# Shaping a minibinder for a Corynebacterium UPF0102 protein

The target is UPF0102 protein IW254_000849: MSTHTADLGVTGERIARQFYEDGGFKLIDANYRSKAGEIDLIVGSDPGSGPANVVFVEVKTRRGRGFGTVESVSHRKMARMRKVAAEWLRGKPLVDVRFDVVEVLIRDHDDHAQLRVFQGVDDGSC

The starting 64-residue binder is: MRTRTREELRARLAASLARAREAVERGEPGIVPLPFERDGVIHVYVHFSEDVEAAARELRRRIR

In silico complex, binder last:
């Protein structure tokens, strides 16, 4: 019996999740789906007073030697993510919202990975 | 910023080691991350290991 390397996306999402949990966030949902699309991770923290913090996370996992440019994240993709997040927020108490992008690079035959975490990405609205 | 990042790194590493030990006890690979910030972006080197202590020593050597 052979064990496949975990699906690239699953492994990358697990690493990203641990990054947020190590930082004091708790997982609220993974792979949230709606008609508008999908959000890979939804994590949150409660400061004890005021609105809770909720972070919607896009996880991009790659295999190879290096990262591409962050500019590959399009306005169209961010707009879709905002739409899905709005659906998740419907009917919920007021929260502080942030959108993050996490790039995960996994090298072949490697027991190492690298992450780049871009916190608070804007959607480019003027 | 610079000082806060070093203190934050130490706290995150301690939490990561505790979590990695729990994962190994469950038969899963321990994930030991080493985060740092550069140019407003957080970078994390991650070591997958069944031996969490060896991974931690390796990561400490990298950051001298």
């Amino acid at each position: 019996m052979s064990t496949h390397t975990a699906d690239l996306g699953v492994t990358g999402e697990r690493i990203a999740r641990q990054f947020y949990e190590d930082g004091g966030f708790k997982l609220i949902d993974a792979n949230y789906r709606s008609k508008a699309g999908e959000i890979d991770l939804i994590v949150g923290s409660d400061p004890g007073s005021g609105p809770a913090n909720v972070v919607f996370v896009e996880v991009k996992t790659r295999r190879g030697r290096g990262f591409g440019t962050v500019e590959s994240v399009s306005h169209r993709k961010m707009a879709r993510m905002r739409k899905v997040a709005a659906e998740w927020l419907r009917g919920k108490p007021l929260v502080d919202v942030r959108f993050d992008v996490v790039e995960v690079l996994i090298r072949d035959h490697d027991d190492h990975a690298q992450l780049r975490v871009f916190q608070g990405v804007d959607d480019g609205s003027c | 910023m610079r000082t806060r990042t070093r203190e934050e790194l130490r706290a995150r590493l301690a939490a990561s080691l505790a979590r990695a030990r729990e994962a190994v006890e469950r038969g899963e690979p321990g994930i030991v991350p080493l985060p740092f910030e550069r140019d407003g972006v957080i970078h994390v080197y991650v070591h997958f290991s069944e031996d969490v202590e060896a991974a931690a020593r390796e990561l400490r050597r990298r950051i001298r």

The site joins a target helix, bearing Arg14, Ile15, Gln18, Phe19 and Asp22, to a target strand running from His112 to Gln119. The binder's second strand pairs with that strand, while its first helix and a loop meet the target helix.

All structures and effects of swaps here come from computational prediction, not measurement. Each variant is made from the parent, the best design so far.

## Around the target helix and the end of the strand

Q: Binder Ser16, in the first helix, hydrogen-bonds to target Asp22. What does Ser16Glu do?

A: Predicted affinity falls, and the starting design stays. The variant cannot be placed reliably on the target, but repulsion between the new carboxylate and Asp22 is a plausible cause.

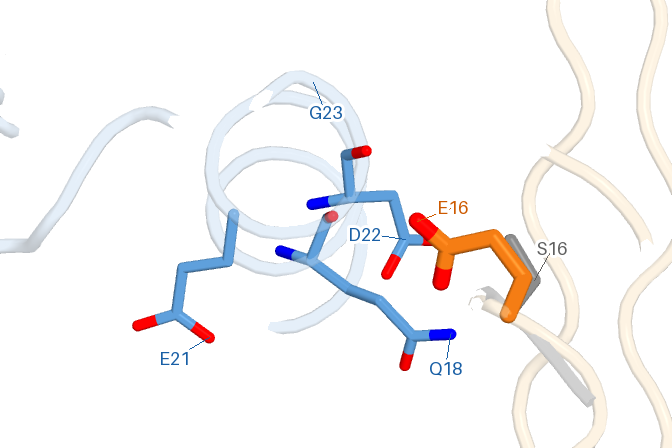
Ser16Glu laid onto the parent's pose, with the old side chain gray, the new one orange, and target Gln18, Glu21, Asp22 and Gly23 blue. The close-ups each come from a single predicted structure, whose polar contacts are dashed; the text counts only contacts that most of the models share.

Q: Binder Pro33, in the first strand, only grazes target Gln18 and Asp22. How does Pro33Ala fare?

A: Predicted affinity rises sharply, making this the new parent. Alanine grazes the same residues, and binder Ser16 loses its bond to Asp22, so contacts do not explain the gain. Removing proline's constrained ring may let the strand settle better.

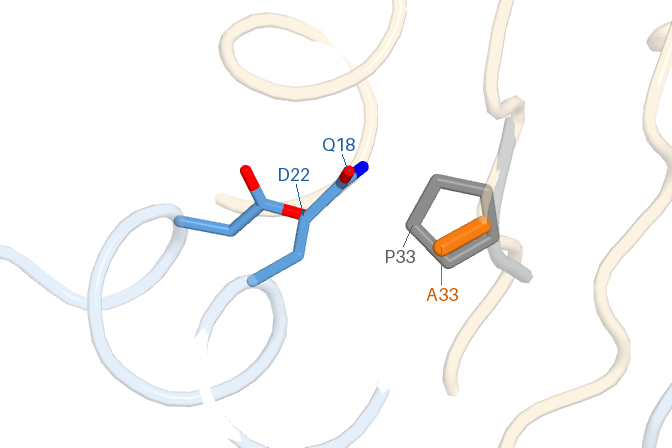
Pro33Ala beside target Gln18 and Asp22.

Q: Binder Phe48, just past the second strand, touches target Thr5, Val10, Ile15 and Asp111 through Ala113. What follows from Phe48Leu?

A: Predicted affinity is about unchanged, and the swap is set aside. Leucine retains only Ile15 and Asp111, including a backbone bond to the latter, while binder Pro29 and Val46 gain contacts. The ring's wider reach seems dispensable.

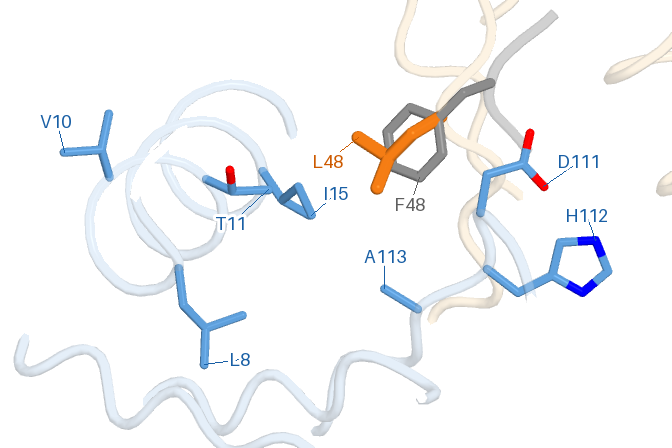
Phe48Leu among target Val10, Ile15, Asp111 and His112.

Q: Binder Ser16 now brushes target Gln18 and Asp22, while loop residue Ile31 rests against Gln18 and bonds to it through the backbone. What about Ser16Ala+Ile31Val?

A: The predicted effect is strongly negative. No dependable bound arrangement emerges, so the cause could be the missing hydroxyl, the shorter loop side chain, or both.

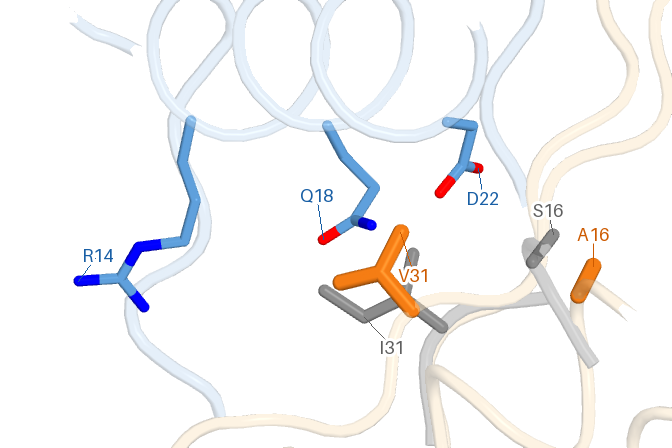
Ser16Ala+Ile31Val near target Arg14, Gln18 and Asp22.

## Along the paired strands

Q: Binder Arg12, in the first helix, bonds to the backbone of target Phe19 and touches Phe19, Asp22 and Gly23. Binder Ile42 meets Phe19 and pairs with target Val117. What does Arg12Lys+Ile42Leu bring?

A: Predicted affinity falls. Leu42 preserves the strand contacts, but Lys12 finds no lasting partner. That suggests lysine cannot replace arginine's broad guanidinium group, though neither swap is tested alone.

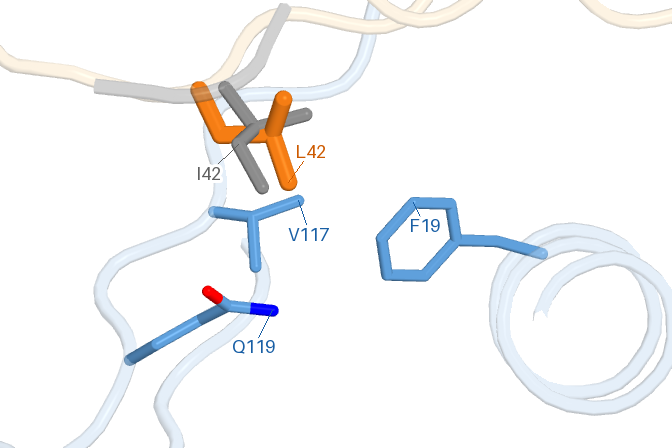
Ile42Leu with target Phe19, Val117 and Gln119.

Q: Binder Val44, in the second strand, lies against target Phe19 and Leu115, with a backbone bond to Leu115. What happens with Val44Ala?

A: The predicted effect is positive, and the swap is carried forward. Alanine keeps those contacts. Binder Ser16, Arg19 and Pro29 gain interactions with the target helix, while Tyr45 leaves target Gln114. A smaller side chain may let the helices sit closer.

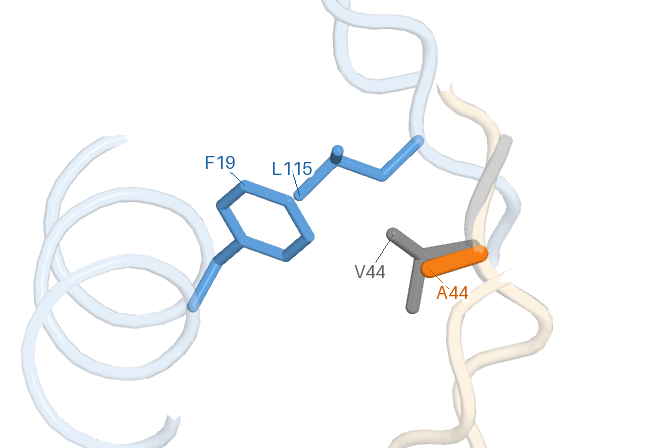
Val44Ala facing target Phe19 and Leu115.

Q: Binder Pro35, in the first strand, skims target Phe19, and Ala44 contacts target Phe19 and Leu115. How does Pro35Arg+Ala44Gln compare?

A: Predicted affinity falls steeply. Arg35 bonds to the Phe19 backbone as binder Arg12 loses that bond, and Gln44 no longer touches Phe19. Competition between the arginines or crowding by glutamine could be responsible.

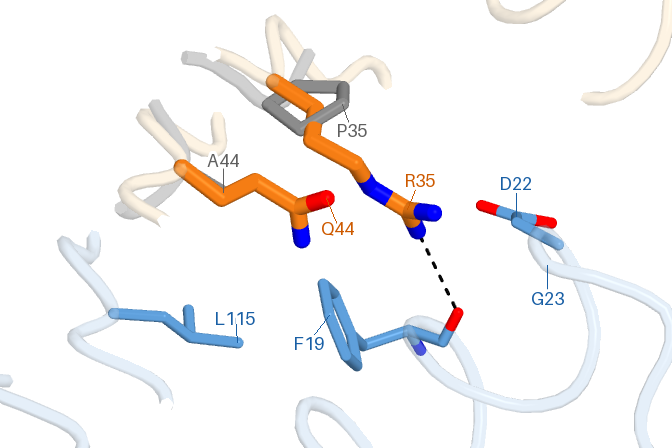
Pro35Arg+Ala44Gln with target Phe19, Asp22, Gly23 and Leu115.

Q: In this parent, binder Phe48 contacts target Met1, Thr11, Ile15 and Asp111 through Ala113. What is the effect of Phe48Trp?

A: Predicted affinity holds roughly level, so phenylalanine stays. Tryptophan keeps Ile15 and the backbone bond to Asp111, trading Met1 and Thr11 for target Ile106. The position appears to accept hydrophobic groups of quite different sizes.

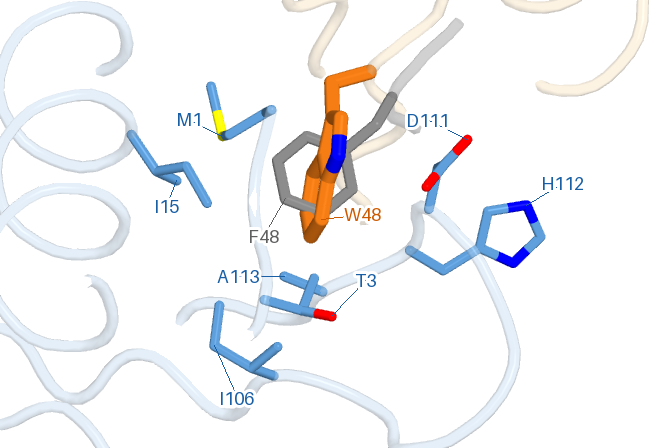
Phe48Trp near target Ile15, Ile106, Asp111 and His112.

Q: Binder Ala44 offers a methyl group to target Phe19 and Leu115. What does Ala44Leu change?

A: There is a large fall in predicted affinity. Leucine still touches Leu115 but loses the backbone bond and the Phe19 contact, and binder Arg12 lets go of target Phe19 and Asp22. Although its chemistry suits these hydrophobic neighbors, its bulk probably wedges the chains apart.

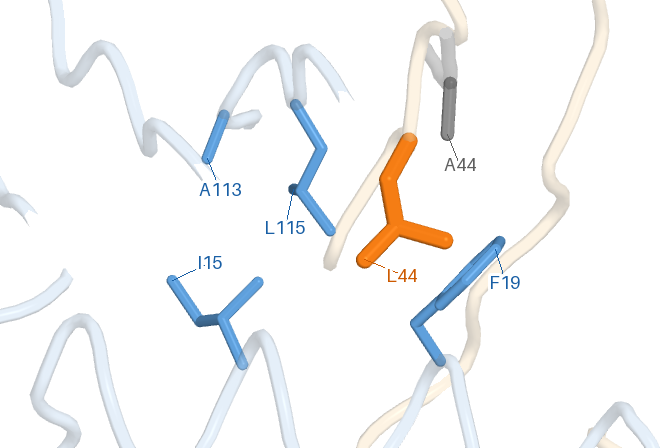
Ala44Leu among target Ile15, Phe19, Ala113 and Leu115.

## The binder's first helix and neighboring loop

Q: Binder Arg19 forms salt bridges with target Glu21 and Asp22, while Ile31 nestles against target Arg14, Ile15 and Gln18. Where does Arg19Val+Ile31Leu lead?

A: The predicted effect is large and negative. Valine cannot form salt bridges, and leucine keeps the loop's packing but drops its backbone bond to Gln18. Binder Arg12 also loses contacts. Lost charge pairing is a likely contributor, though the swaps cannot be separated.

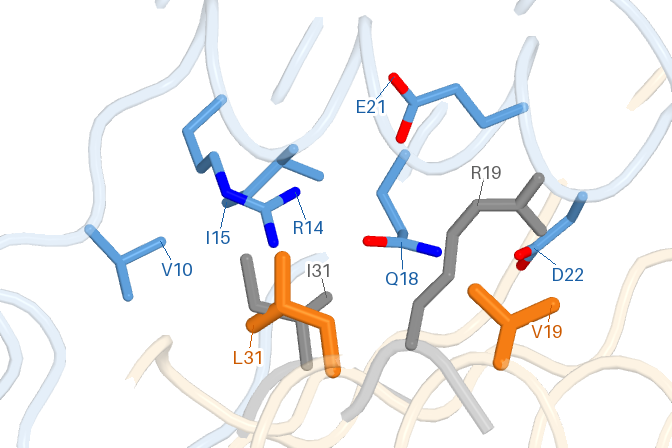
Arg19Val+Ile31Leu along target Arg14, Ile15, Gln18, Glu21 and Asp22.

Q: Binder Ala15 lies at the fringe of target Asp22, a helical turn from the salt-bridging Arg19. What comes of Ala15Leu+Arg19Pro?

A: Predicted affinity falls far below the parent's. Both new residues make only glancing contact, and binder Arg12 loses its bond to target Phe19. Proline removes the charge and may distort the helix, while leucine's share is unknown.

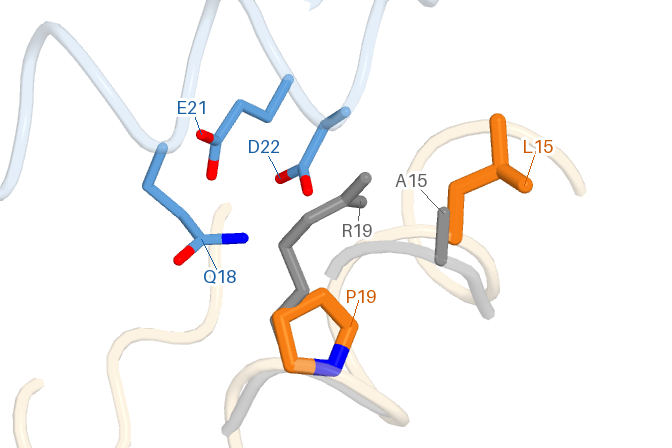
Ala15Leu+Arg19Pro opposite target Gln18, Glu21 and Asp22.

Q: Binder Ile31 covers target Arg14, Ile15 and Gln18. How does Ile31Asn perform?

A: The predicted effect is negative. Asparagine hydrogen-bonds to Arg14 and Gln18 but gives up the packing. This patch seems to prefer a hydrophobic partner, since even arginine and glutamine have nonpolar stems, and new polar bonds must compete with water.

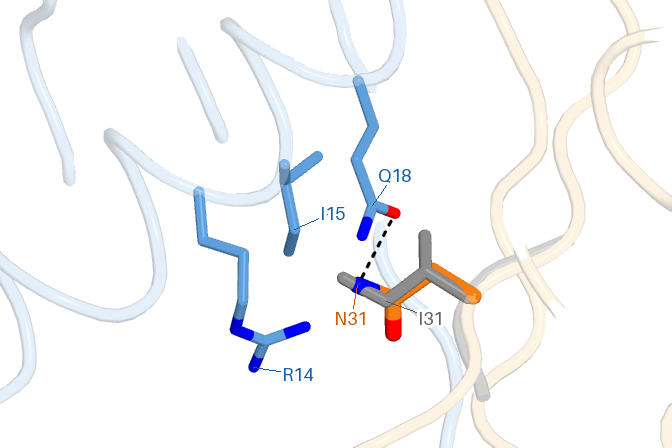
Ile31Asn beside target Arg14, Ile15 and Gln18.

Q: Binder Ser16 now hydrogen-bonds to target Gln18 and Asp22, and His47, in the second strand, leans on target His112. What does Ser16Tyr+His47Ser do?

A: Predicted affinity falls sharply. Tyrosine touches Asp22 without those bonds, Ser47 hardly reaches the target, and binder Arg12 loses its hold on target Phe19 and Asp22. A bulky ring between the helices is the likelier cause, though it is not isolated.

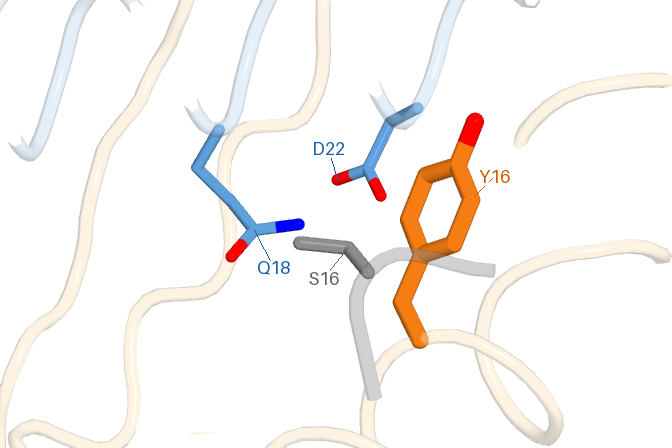
Ser16Tyr next to target Gln18 and Asp22.

## The end of the binder's second strand

Q: Binder Val46 touches target Ile15 and pairs with Ala113, while Phe48 also touches Ile15 and pairs with target Asp111. What results from Val46Trp+Phe48Met?

A: The predicted effect is heavily negative. Tryptophan spreads across target Thr11, Ile15, Ile106, His112 and Ala113, but methionine nearly disengages and both positions lose their backbone bonds. Added side-chain contact apparently cannot make up for frayed strand pairing, whichever swap causes it.

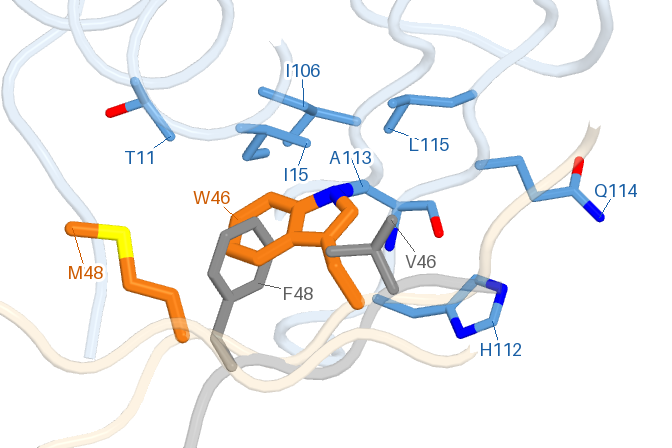
Val46Trp+Phe48Met among target Thr11, Ile15, Ile106, His112 and Ala113.

Q: Binder His47 meets target His112, and Phe48 spans the patch around target Ile15 and Asp111. How does His47Ser+Phe48Leu turn out?

A: Predicted affinity rises, and both swaps join the parent. Serine only brushes Asp111, while leucine keeps Ile15 and the backbone bond to Asp111. These sparser contacts do not explain the gain. Phe48Leu alone was neutral in an earlier parent, so serine or the combination may matter.

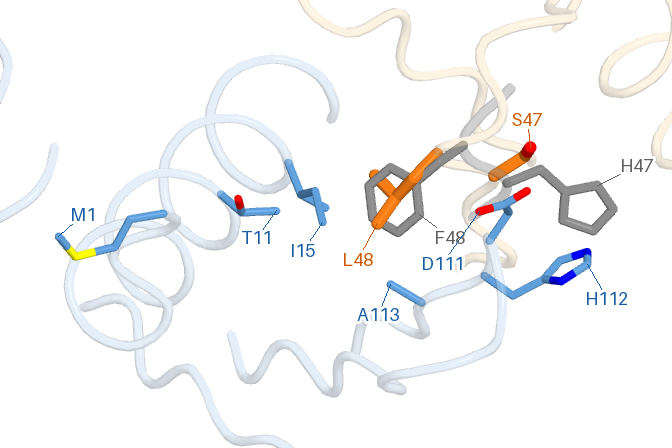
His47Ser+Phe48Leu near target Ile15, Asp111, His112 and Ala113.

## Around target Phe19

Q: Binder Arg12 bonds to the backbone of target Phe19 and lies against Asp22 and Gly23. What happens with Arg12Phe?

A: Predicted affinity falls a long way. The ring touches all of those residues but cannot donate the hydrogen bond, and binder Ser16 loses its bond to target Gln18. The end of the target helix probably needs a donor for its exposed carbonyl.

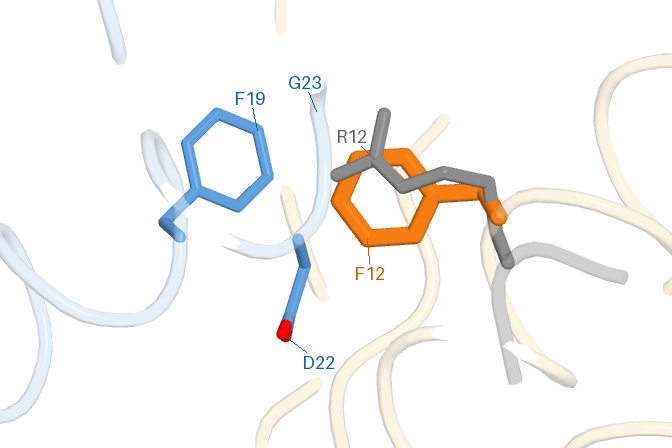
Arg12Phe by target Phe19, Asp22 and Gly23.

Q: Binder Ala44 still sits against target Phe19 and Leu115. What does Ala44Val, restoring the starting residue, do?

A: The predicted effect is strongly negative, so alanine stays. Valine keeps the local contacts and backbone bond, but binder Arg12 and Ser16 lose their bonds to target Phe19 and Gln18, respectively. As with leucine, extra bulk here seems to shift the binder's helix.

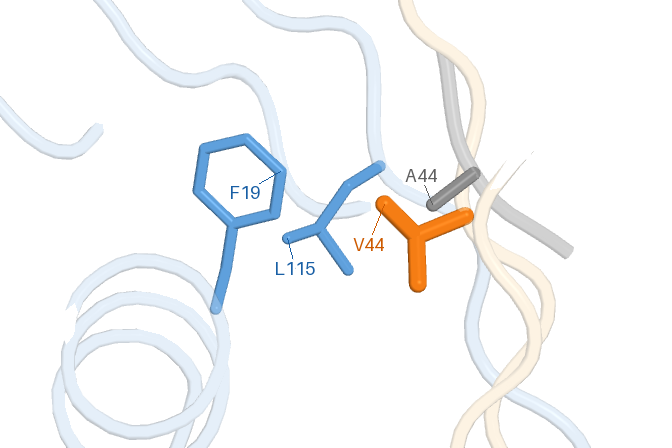
Ala44Val against target Phe19 and Leu115.

## The whole interface

The best design carries Pro33Ala+Val44Ala+His47Ser+Phe48Leu, with a confidently modelled interface and predicted affinity far above the start.

Its sequence is: MRTRTREELRARLAASLARAREAVERGEPGIVALPFERDGVIHAYVSLSEDVEAAARELRRRIR

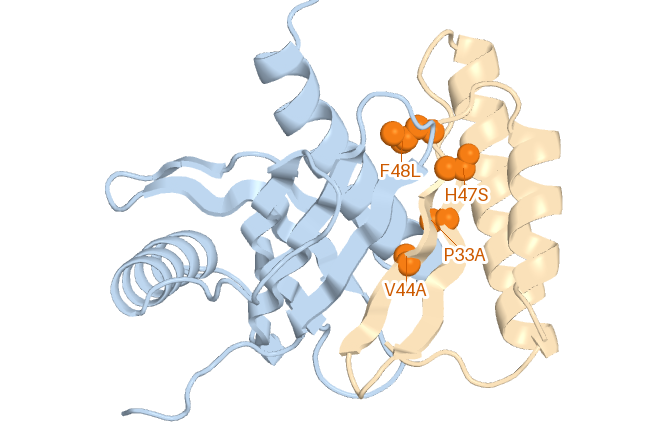
The final complex, with the target pale blue, the binder pale orange and side chains that differ from the start as orange spheres.

The predictions favor a binder strand whose positions 42, 44 and 46, with adjoining 48, bond to the backbones of target Val117, Leu115, Ala113 and Asp111. Binder position 44 does best with alanine, while 48 accepts leucine, phenylalanine or tryptophan against target Ile15. Alanine is preferred to proline at binder position 33, and Ser47 is favored together with Leu48.

Facing the target helix, they favor binder Arg12 for the Phe19 backbone, a small hydrogen-bonding Ser16 for Gln18 and Asp22, a positive Arg19 for Glu21 and Asp22, and a hydrophobic Ile31 over Arg14, Ile15 and Gln18. On the binder, they argue against bulk at 44, an acid at 16, asparagine at 31 and replacing Arg12. Less certainly, because the swaps came in pairs, they also disfavor losing Arg19 or putting large rings at 16 and 46.